# A nanobody against a bS18-alanine N-acetyltransferase

The target is [ribosomal protein bS18]-alanine N-acetyltransferase from Betaproteobacteria, and the binder is a nanobody. Nothing here is measured: structures and binding effects alike are computational predictions.

Target sequence: MRRPLPDQKERLAGLRPMSLLDLARVAAIERSIYDFPWTEGNFRDSLNAGHEGWLLESMESPGKLKAYALLMWIVDEVHLLNVSVRADEQGQGIGRRLMQWLLAHCYAQGAQSMLLEVRPSNHVALRLYAAFGFEHIGTRRAYYPARGGVREDAWVLRCRLETVLA

Starting nanobody: QVQLQESGGGLVQAGGSLRLSCAASGRLSSNYAIGWFRQAPGTEREFVAAIFRSTGSTYYADSVKGRFTISIDKAKNTVYLQMNSLKPEDTAVYYCAARDLGGGTGRSLYWGQGTQVTVSS

This is the structural model for those sequences.
Amino acid sequence: MRRPLPDQKERLAGLRPMSLLDLARVAAIERSIYDFPWTEGNFRDSLNAGHEGWLLESMESPGKLKAYALLMWIVDEVHLLNVSVRADEQGQGIGRRLMQWLLAHCYAQGAQSMLLEVRPSNHVALRLYAAFGFEHIGTRRAYYPARGGVREDAWVLRCRLETVLA
Amino acid sequence: QVQLQESGGGLVQAGGSLRLSCAASGRLSSNYAIGWFRQAPGTEREFVAAIFRSTGSTYYADSVKGRFTISIDKAKNTVYLQMNSLKPEDTAVYYCAARDLGGGTGRSLYWGQGTQVTVSS
């Protein structure tokens, strides 16, 4: 049995649910950090489909978003669709702290596993996910667009939450 | 309160077919994910298939793609799993489960009691 998560704010100051009103700012960050960003409409469709969004706001600069994440719940499997840190906030451990919170949050809400897709060329993210116990379980060939019309595979990674957090 | 009742399990020879049903009763919102998990003795429970009520989007484990089909009758709040080309390794207790996605961040999770599927070689 999992506990409710009334106290998750104690782990990350500035963490709050994403709403439709936040999407212009989220999309602006997304465009600044990815070659193939999600659009504001993609984020809107995601929230309207019932996906769970989270924001990390700056406590130092009100209104500035540091990071965000999107989760898709397929019953007791949760898919991390997006986890992103604003470029000028990268390298400060924010991504690691947000991931740690997301894993604990999902486990407390009854998730058995978290899954994600990642470019094999994203070595920074791969090291981060490996540190949290994500394992490579599959490959989606030519999943991601890449420059010059070439496509890149997606690695499917899984973290079994009971093994890592229990 | 939501109750999930599975039916349609049984014994079948390899290569055969079964159709599982899961009837949901009680108060689910109009936005939920519902699907099937399975657990064989000595193994972890694994995801099989799910469908989002609102969009009709379906998701399948790689081990069942092309053989199993999930569908939903929205009027009856009943989900079906058509299982074709069954293999001995599909032998397991199959559990229906639903996650209510409505009402903001309240993510209530409901499980059925399970139905046995046995595929003989």
């Amino acid at each position: 049995m999992r506990r409710p998560l009334p106290d998750q704010k104690e782990r990350l100051a500035g963490l709050r649910p994403m709403s439709l009103l936040d999407l212009a700012r989220v999309a602006a960050i997304e465009r600044s950090i990815y070659d193939f960003p999600w659009t504001e409409g993609n984020f809107r469709d995601s929230l309207n489909a019932g996906h769970e969004g989270w924001l990390l706001e700056s406590m130092e600069s009100p209104g500035k978003l540091k990071a965000y994440a999107l989760l898709m719940w397929i019953v007791d499997e949760v898919h991390l669709l997006n986890v992103s840190v604003r470029a000028d906030e990268q390298g400060q451990g924010i991504g690691r702290r947000l991931m740690q919170w997301l894993l604990a949050h999902c486990y407390a809400q009854g998730a058995q596993s978290m899954l994600l897709e990642v470019r094999p060329s994203n070595h920074v993210a791969l090291r981060l996910y490996a540190a949290f116990g994500f394992e490579h379980i599959g490959t989606r060939r030519a999943y991601y667009p890449a420059r010059g019309g070439v496509r890149e595979d997606a690695w499917v990674l899984r973290c079994r939450l009971e093994t890592v957090l229990a | 309160q939501v109750q999930l009742q599975e039916s349609g399990g049984g014994l079948v020879q390899a290569g055969g077919s079964l159709r599982l049903s899961c009837a949901a009763s009680g108060r689910l919102s109009s936005n939920y994910a519902i699907g099937w998990f399975r657990q064989a003795p000595g193994t972890e429970r694994e995801f099989v298939a799910a469908i989002f009520r609102s969009t009709g989007s379906t998701y399948y484990a790689d081990s069942v793609k092309g053989r199993f089909t999930i569908s939903i009758d929205k009027a009856k709040n009943t989900v079906y799993l058509q299982m074709n080309s069954l293999k001995p390794e599909d032998t397991a207790v199959y559990y229906c489960a639903a996650r209510d996605l409505g009402g903001g961040t309240g993510r209530s999770l409901y499980w059925g009691q399970g139905t046995q599927v046995t595929v003989s070689s």

Numbering runs sequentially along each chain, without an antibody scheme. The starting binder sits over the target strand bearing Met72, Trp73 and Ile74, and the loop that follows with Val75 and Asp76. Its CDR2 contributes Phe52 and Tyr59, and its CDR3 contributes Arg99, Arg107 and Leu109. Framework residues add nonpolar contacts and a salt bridge from Glu44 to target Arg160.

Each variant carries replacements in the binder and is compared with the template, the best design up to that point.

## The margins of CDR2 and CDR3

R53K shortens a basic CDR2 residue that makes no regular contact with the target. With it in place, the binder is predicted to bind more loosely. The variant has no reliable pose, and the contacts do not explain the decline.

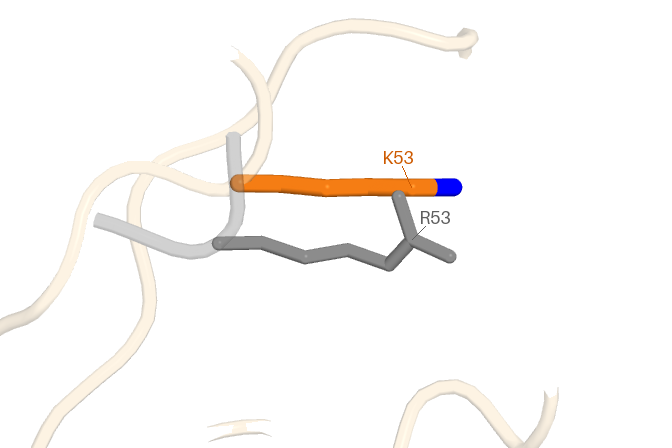
R53K, with no target residue near enough to draw; close-ups show old side chains in gray, new ones in orange and target residues in blue. Here and below, any dashes link polar atoms that lie close in one sampled model; only those that persist from model to model count as bonds in the text.

G106P replaces a CDR3 glycine that likewise lacks a lasting contact. Predicted recognition of the target is better, and this variant becomes the template. Pro106 grazes target Gln109 and binder Phe52 gains target His51, although binder Arg107 loses its salt bridge to target Glu52. Proline restricts the backbone and may steady the loop.

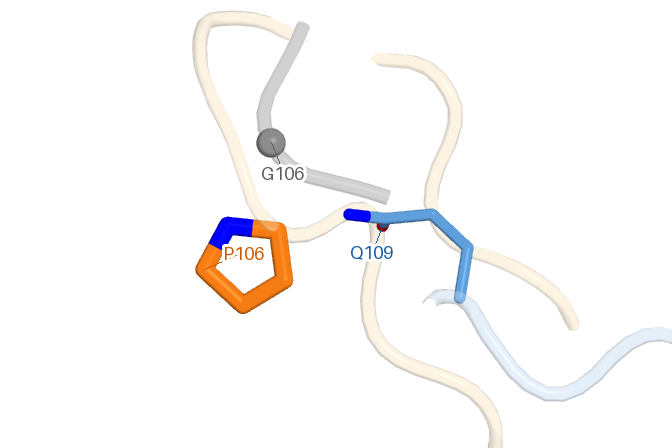
G106P with target Gln109.

## Around target Val75 and along the loops

A97P and R107S alter two CDR3 residues: Ala97 rests against target Val75, while Arg107 now has no fixed partner. All told, the variant is expected to bind far more weakly, and no dependable pose emerges. Proline may distort the base of the loop, but the two effects cannot be separated.

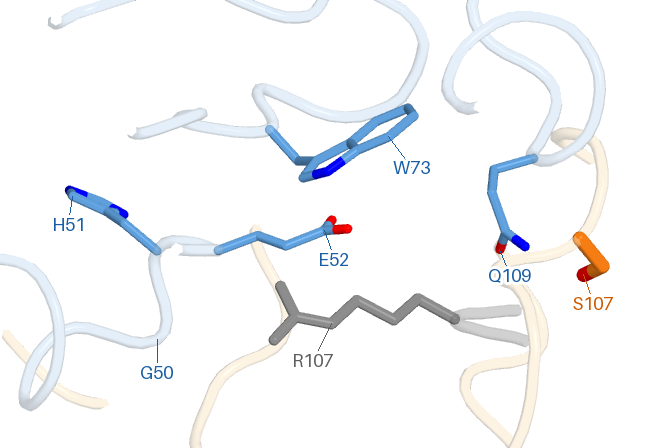
R107S, laid onto the template's pose, with target Gly50, His51, Glu52, Trp73 and Gln109.

G35S adds a side chain in CDR1, where glycine just reaches target Val75, and R107K shortens the unpartnered arginine. Once both are made, modelled binding is much looser and the pose uncertain. The charge at 107 survives, so either crowding at 35 or a need for arginine's shape could be responsible.

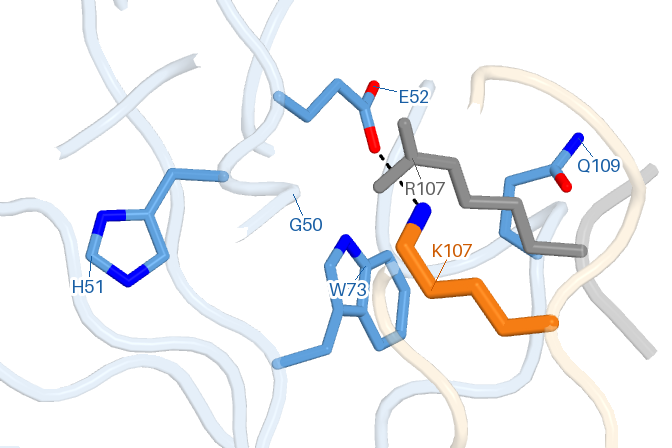
R107K with target Gly50, His51, Glu52, Trp73 and Gln109.

S57F puts an aromatic ring on CDR2, where serine has no consistent target contact. Predicted recognition is poorer. The binder cannot be placed with confidence, and the contacts offer no reason.

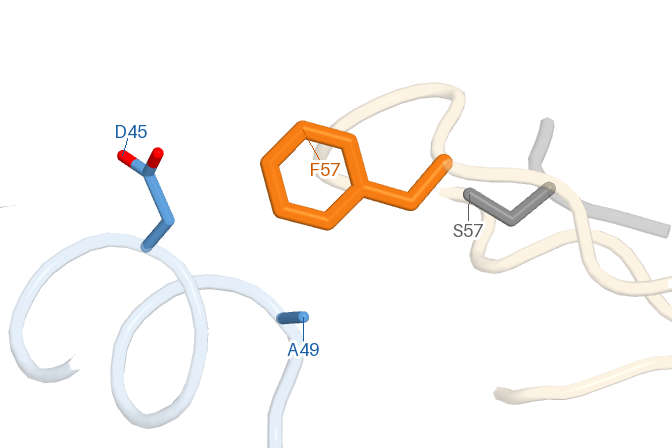
S57F with target Asp45 and Ala49.

G35L changes only the glycine that skims target Val75. Overall, the variant is computed to bind far more weakly, without a settled pose. Both serine and leucine at this position accompany large losses, suggesting that there is little room for a side chain.

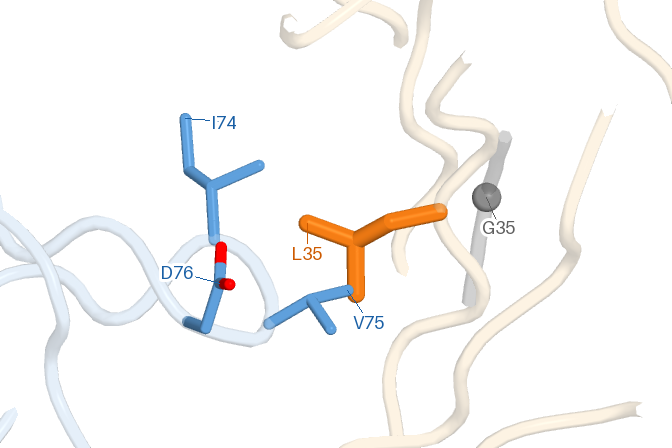
G35L, laid onto the template's pose, with target Ile74, Val75 and Asp76.

S57F returns together with L109A, which trims a CDR3 leucine lying against target Val75. With this pair, the binder is predicted to bind more tightly, and both replacements enter the template. Ala109 only brushes Val75, and Phe57 has no steady partner. Binder Phe37 and Phe47 lose their contacts with target Asp76 and Glu77, respectively. Because S57F alone fares worse, the smaller residue at 109 appears to help, at least alongside Phe57, perhaps by letting the binder settle differently.

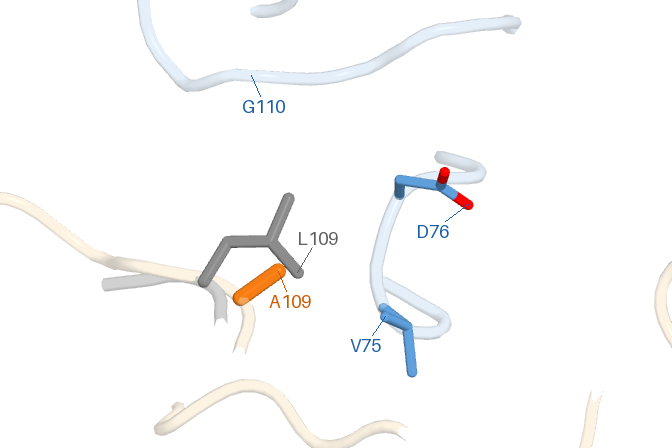
L109A with target Val75, Asp76 and Gly110.

## The central contacts and their neighbours

F52K, Y59H and R99L change three well-connected binder residues. Phe52 and Tyr59 both cover target Met72 and Ile74, and Phe52 also meets His51. Arg99 lies along target Trp73 and Val75 and hydrogen-bonds to the backbones of Val75 and Gln109. Modelled recognition is far poorer, with no credible pose. More polar residues probably suit the nonpolar patch less well, and leucine cannot supply arginine's hydrogen bonds, but individual costs are unknown.

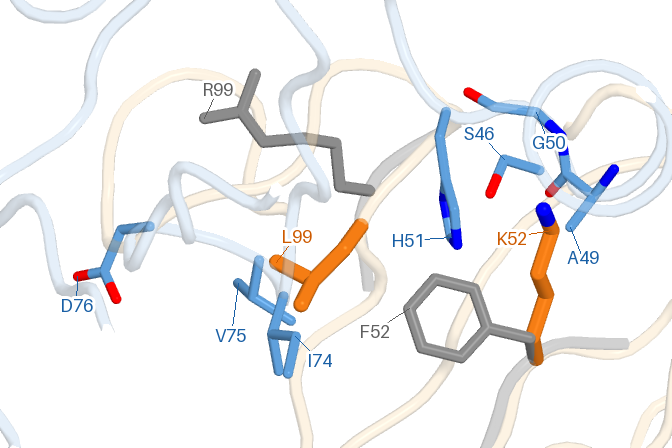
F52K and R99L, laid onto the template's pose, with target Ser46, Ala49, Gly50, His51, Ile74, Val75 and Asp76.

N31L, A50Y and R107L span all three CDRs. Asn31 lightly touches target Asn48, Ala49 and Gly50, Ala50 grazes target Ile74, and Arg107 again pairs with target Glu52 in this template. Taken together, the replacements are expected to weaken binding greatly, and the pose is unresolved. Leucine cannot keep the salt bridge, and tyrosine may crowd Ile74; either could contribute.

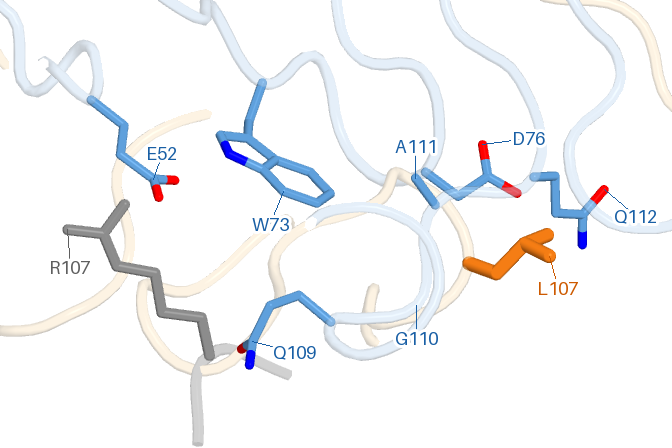
R107L, laid onto the template's pose, with target Glu52, Trp73, Asp76, Gln109, Gly110, Ala111 and Gln112.

R53K, A98G and S108T are small changes at positions where only Ala98 reaches the target, glancing off Val75. With all three, predicted binding is tighter, and they are carried forward. Gly98 keeps the faint contact, while Lys53 and Thr108 find no regular partner. The contacts leave the gain unexplained, and since R53K alone fares worse, context seems to matter.

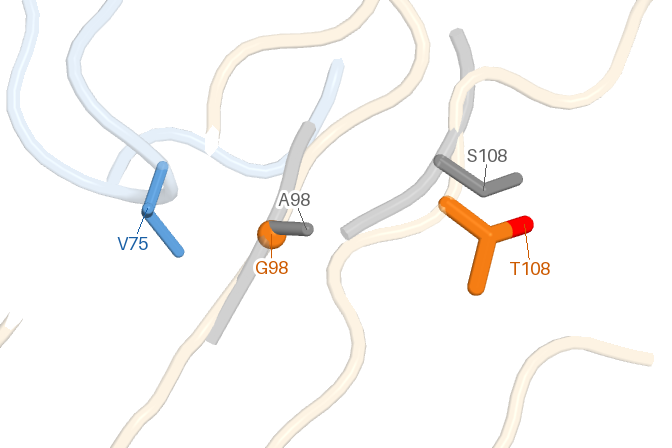
A98G and S108T with target Val75.

F52S and Y59D remove both CDR2 rings. In this template, Phe52 meets target His51 and Met72, while Tyr59 covers target Met72, Ile74 and His79 and hydrogen-bonds to Arg140. Computed recognition is much poorer, and no clear pose is found. Short polar side chains probably leave the nonpolar surface uncovered, which the possible attraction of aspartate for Arg140 does not offset.

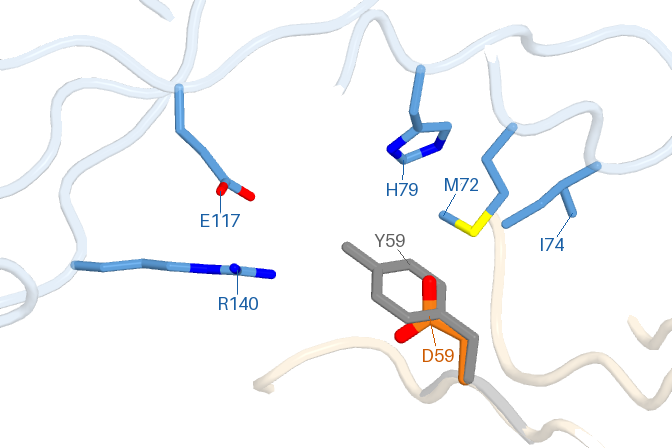
Y59D, laid onto the template's pose, with target Met72, Ile74, His79, Glu117 and Arg140.

F52D replaces the ring against target His51 and Met72, while G98A and A109L restore the original residues at two light contacts with target Val75. All told, the variant is predicted to bind far more weakly, and its placement is unreliable. A carboxylate beside methionine is plausibly costly, although the reversions may share the blame.

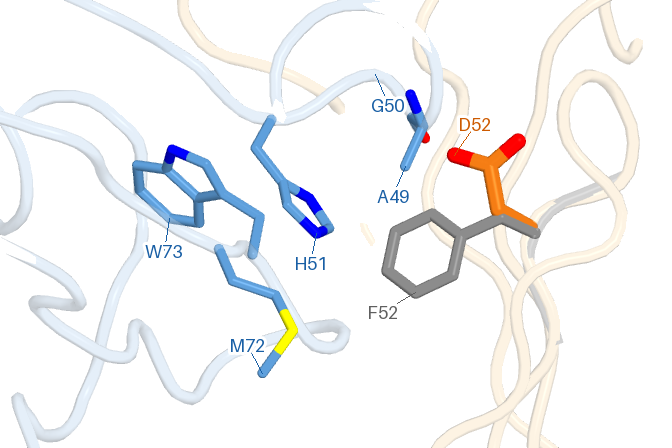
F52D, laid onto the template's pose, with target Ala49, Gly50, His51, Met72 and Trp73.

F52L and Y59K exchange the two rings over target Met72 for an aliphatic and a basic side chain. With these installed, the binder is expected to bind much more loosely, with no trustworthy pose. Leucine stays hydrophobic but lacks a flat face, and lysine would bring positive charge near target Arg140. Either mismatch could matter.

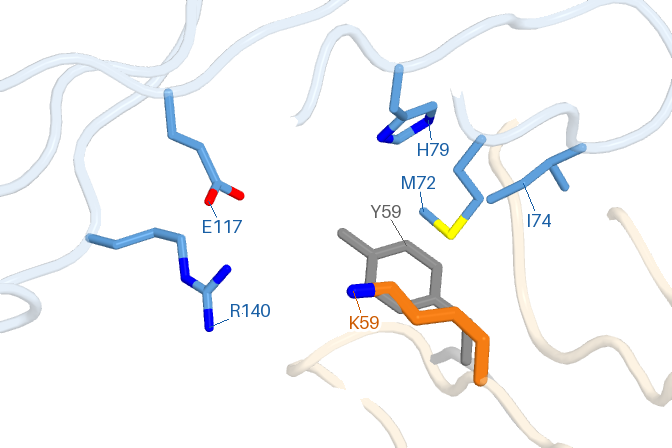
Y59K with target Met72, Ile74, His79, Glu117 and Arg140.

A97F enlarges the alanine that rests on target Val75. Predicted recognition is far poorer, and the pose is in doubt. Together with the earlier proline variant, this suggests a snug site that needs a small residue with an ordinary backbone.

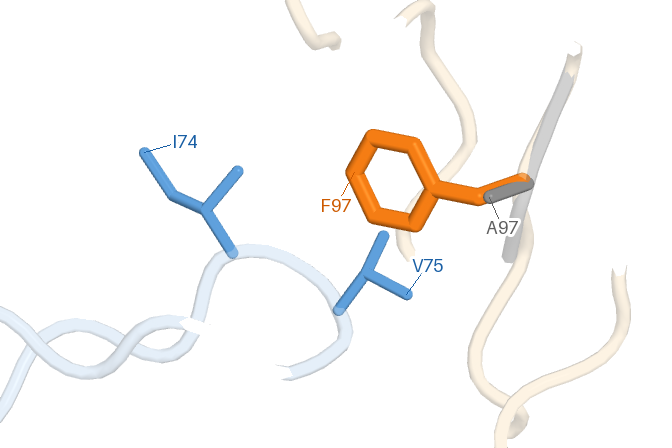
A97F, laid onto the template's pose, with target Ile74 and Val75.

F52Q and R99L revisit the ring on target His51 and Met72 and the arginine bonded to the target backbone. They come with L101M, at a CDR3 residue that brushes target Gly50 and Trp73. In sum, modelled binding is far weaker, and no convincing pose remains. Losing both aromatic packing and hydrogen bonds is a likely cause, though no replacement is isolated.

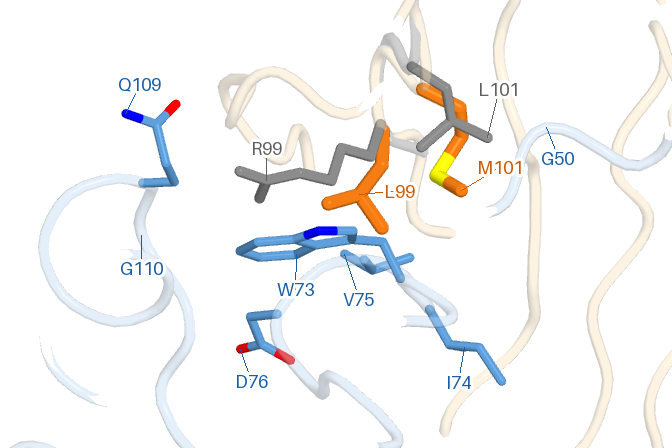
R99L and L101M, laid onto the template's pose, with target Gly50, Trp73, Ile74, Val75, Asp76, Gln109 and Gly110.

## CDR2 against the target helix

T55V swaps a hydroxyl for a methyl on a residue that sits against target Ala49. Once it is made, the binder is predicted to bind more tightly, and the variant becomes the template. Val55 contacts both Asn48 and Ala49 of the target, and binder Ser54 gains a hydrogen bond to the Ala49 backbone. A nonpolar side chain of the same shape probably seats the loop more closely on the helix.

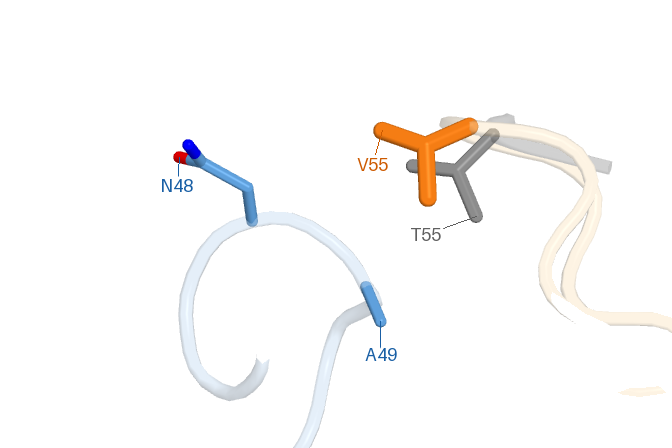
T55V with target Asn48 and Ala49.

## The assembled interface

The best design overall carries R53K, T55V, S57F, A98G, G106P, S108T and L109A. It is predicted to bind far better than the starting nanobody, with a confidently modelled interface.

Final nanobody: QVQLQESGGGLVQAGGSLRLSCAASGRLSSNYAIGWFRQAPGTEREFVAAIFKSVGFTYYADSVKGRFTISIDKAKNTVYLQMNSLKPEDTAVYYCAGRDLGGGTPRTAYWGQGTQVTVSS

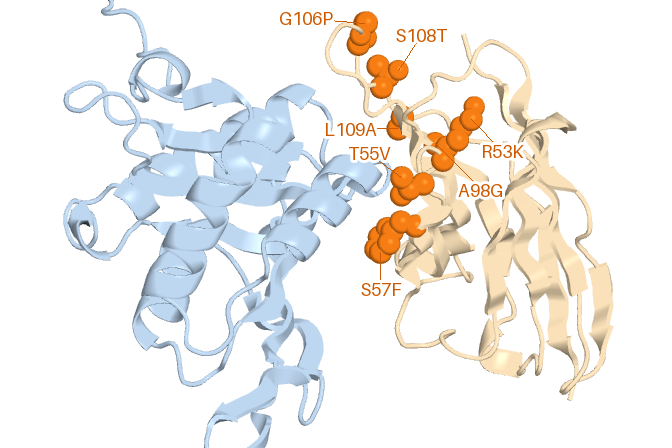
The final complex, with the target in pale blue, the binder in pale orange and side chains that differ from the start as orange spheres.

## What the target wants

The predictions favor aromatic residues at binder positions 52 and 59, over the target patch formed by His51, Met72, Trp73, Ile74 and His79, with Tyr59 also bonding to Arg140. They favor arginine at 99 for hydrogen bonds to the target backbone, and at 107 opposite target Glu52. Every variant that alters these four positions fares far worse, though always with multiple replacements.

Near target Val75, the favored binder residues are small: Gly35, Ala97 and, less certainly, Gly98 and Ala109. Proline suits position 106. Valine suits 55, where it joins Ser54 and Phe57 against the target helix at Ala49. In the final model, framework charges complete the rim: binder Glu44 pairs with target Arg158 and Arg160, binder Arg45 with target Asp76, and binder Asp62 with target Arg140.

The changes to avoid, on these predictions, are added bulk at 35 or 97, loss of the two central rings, and replacement of either interface arginine.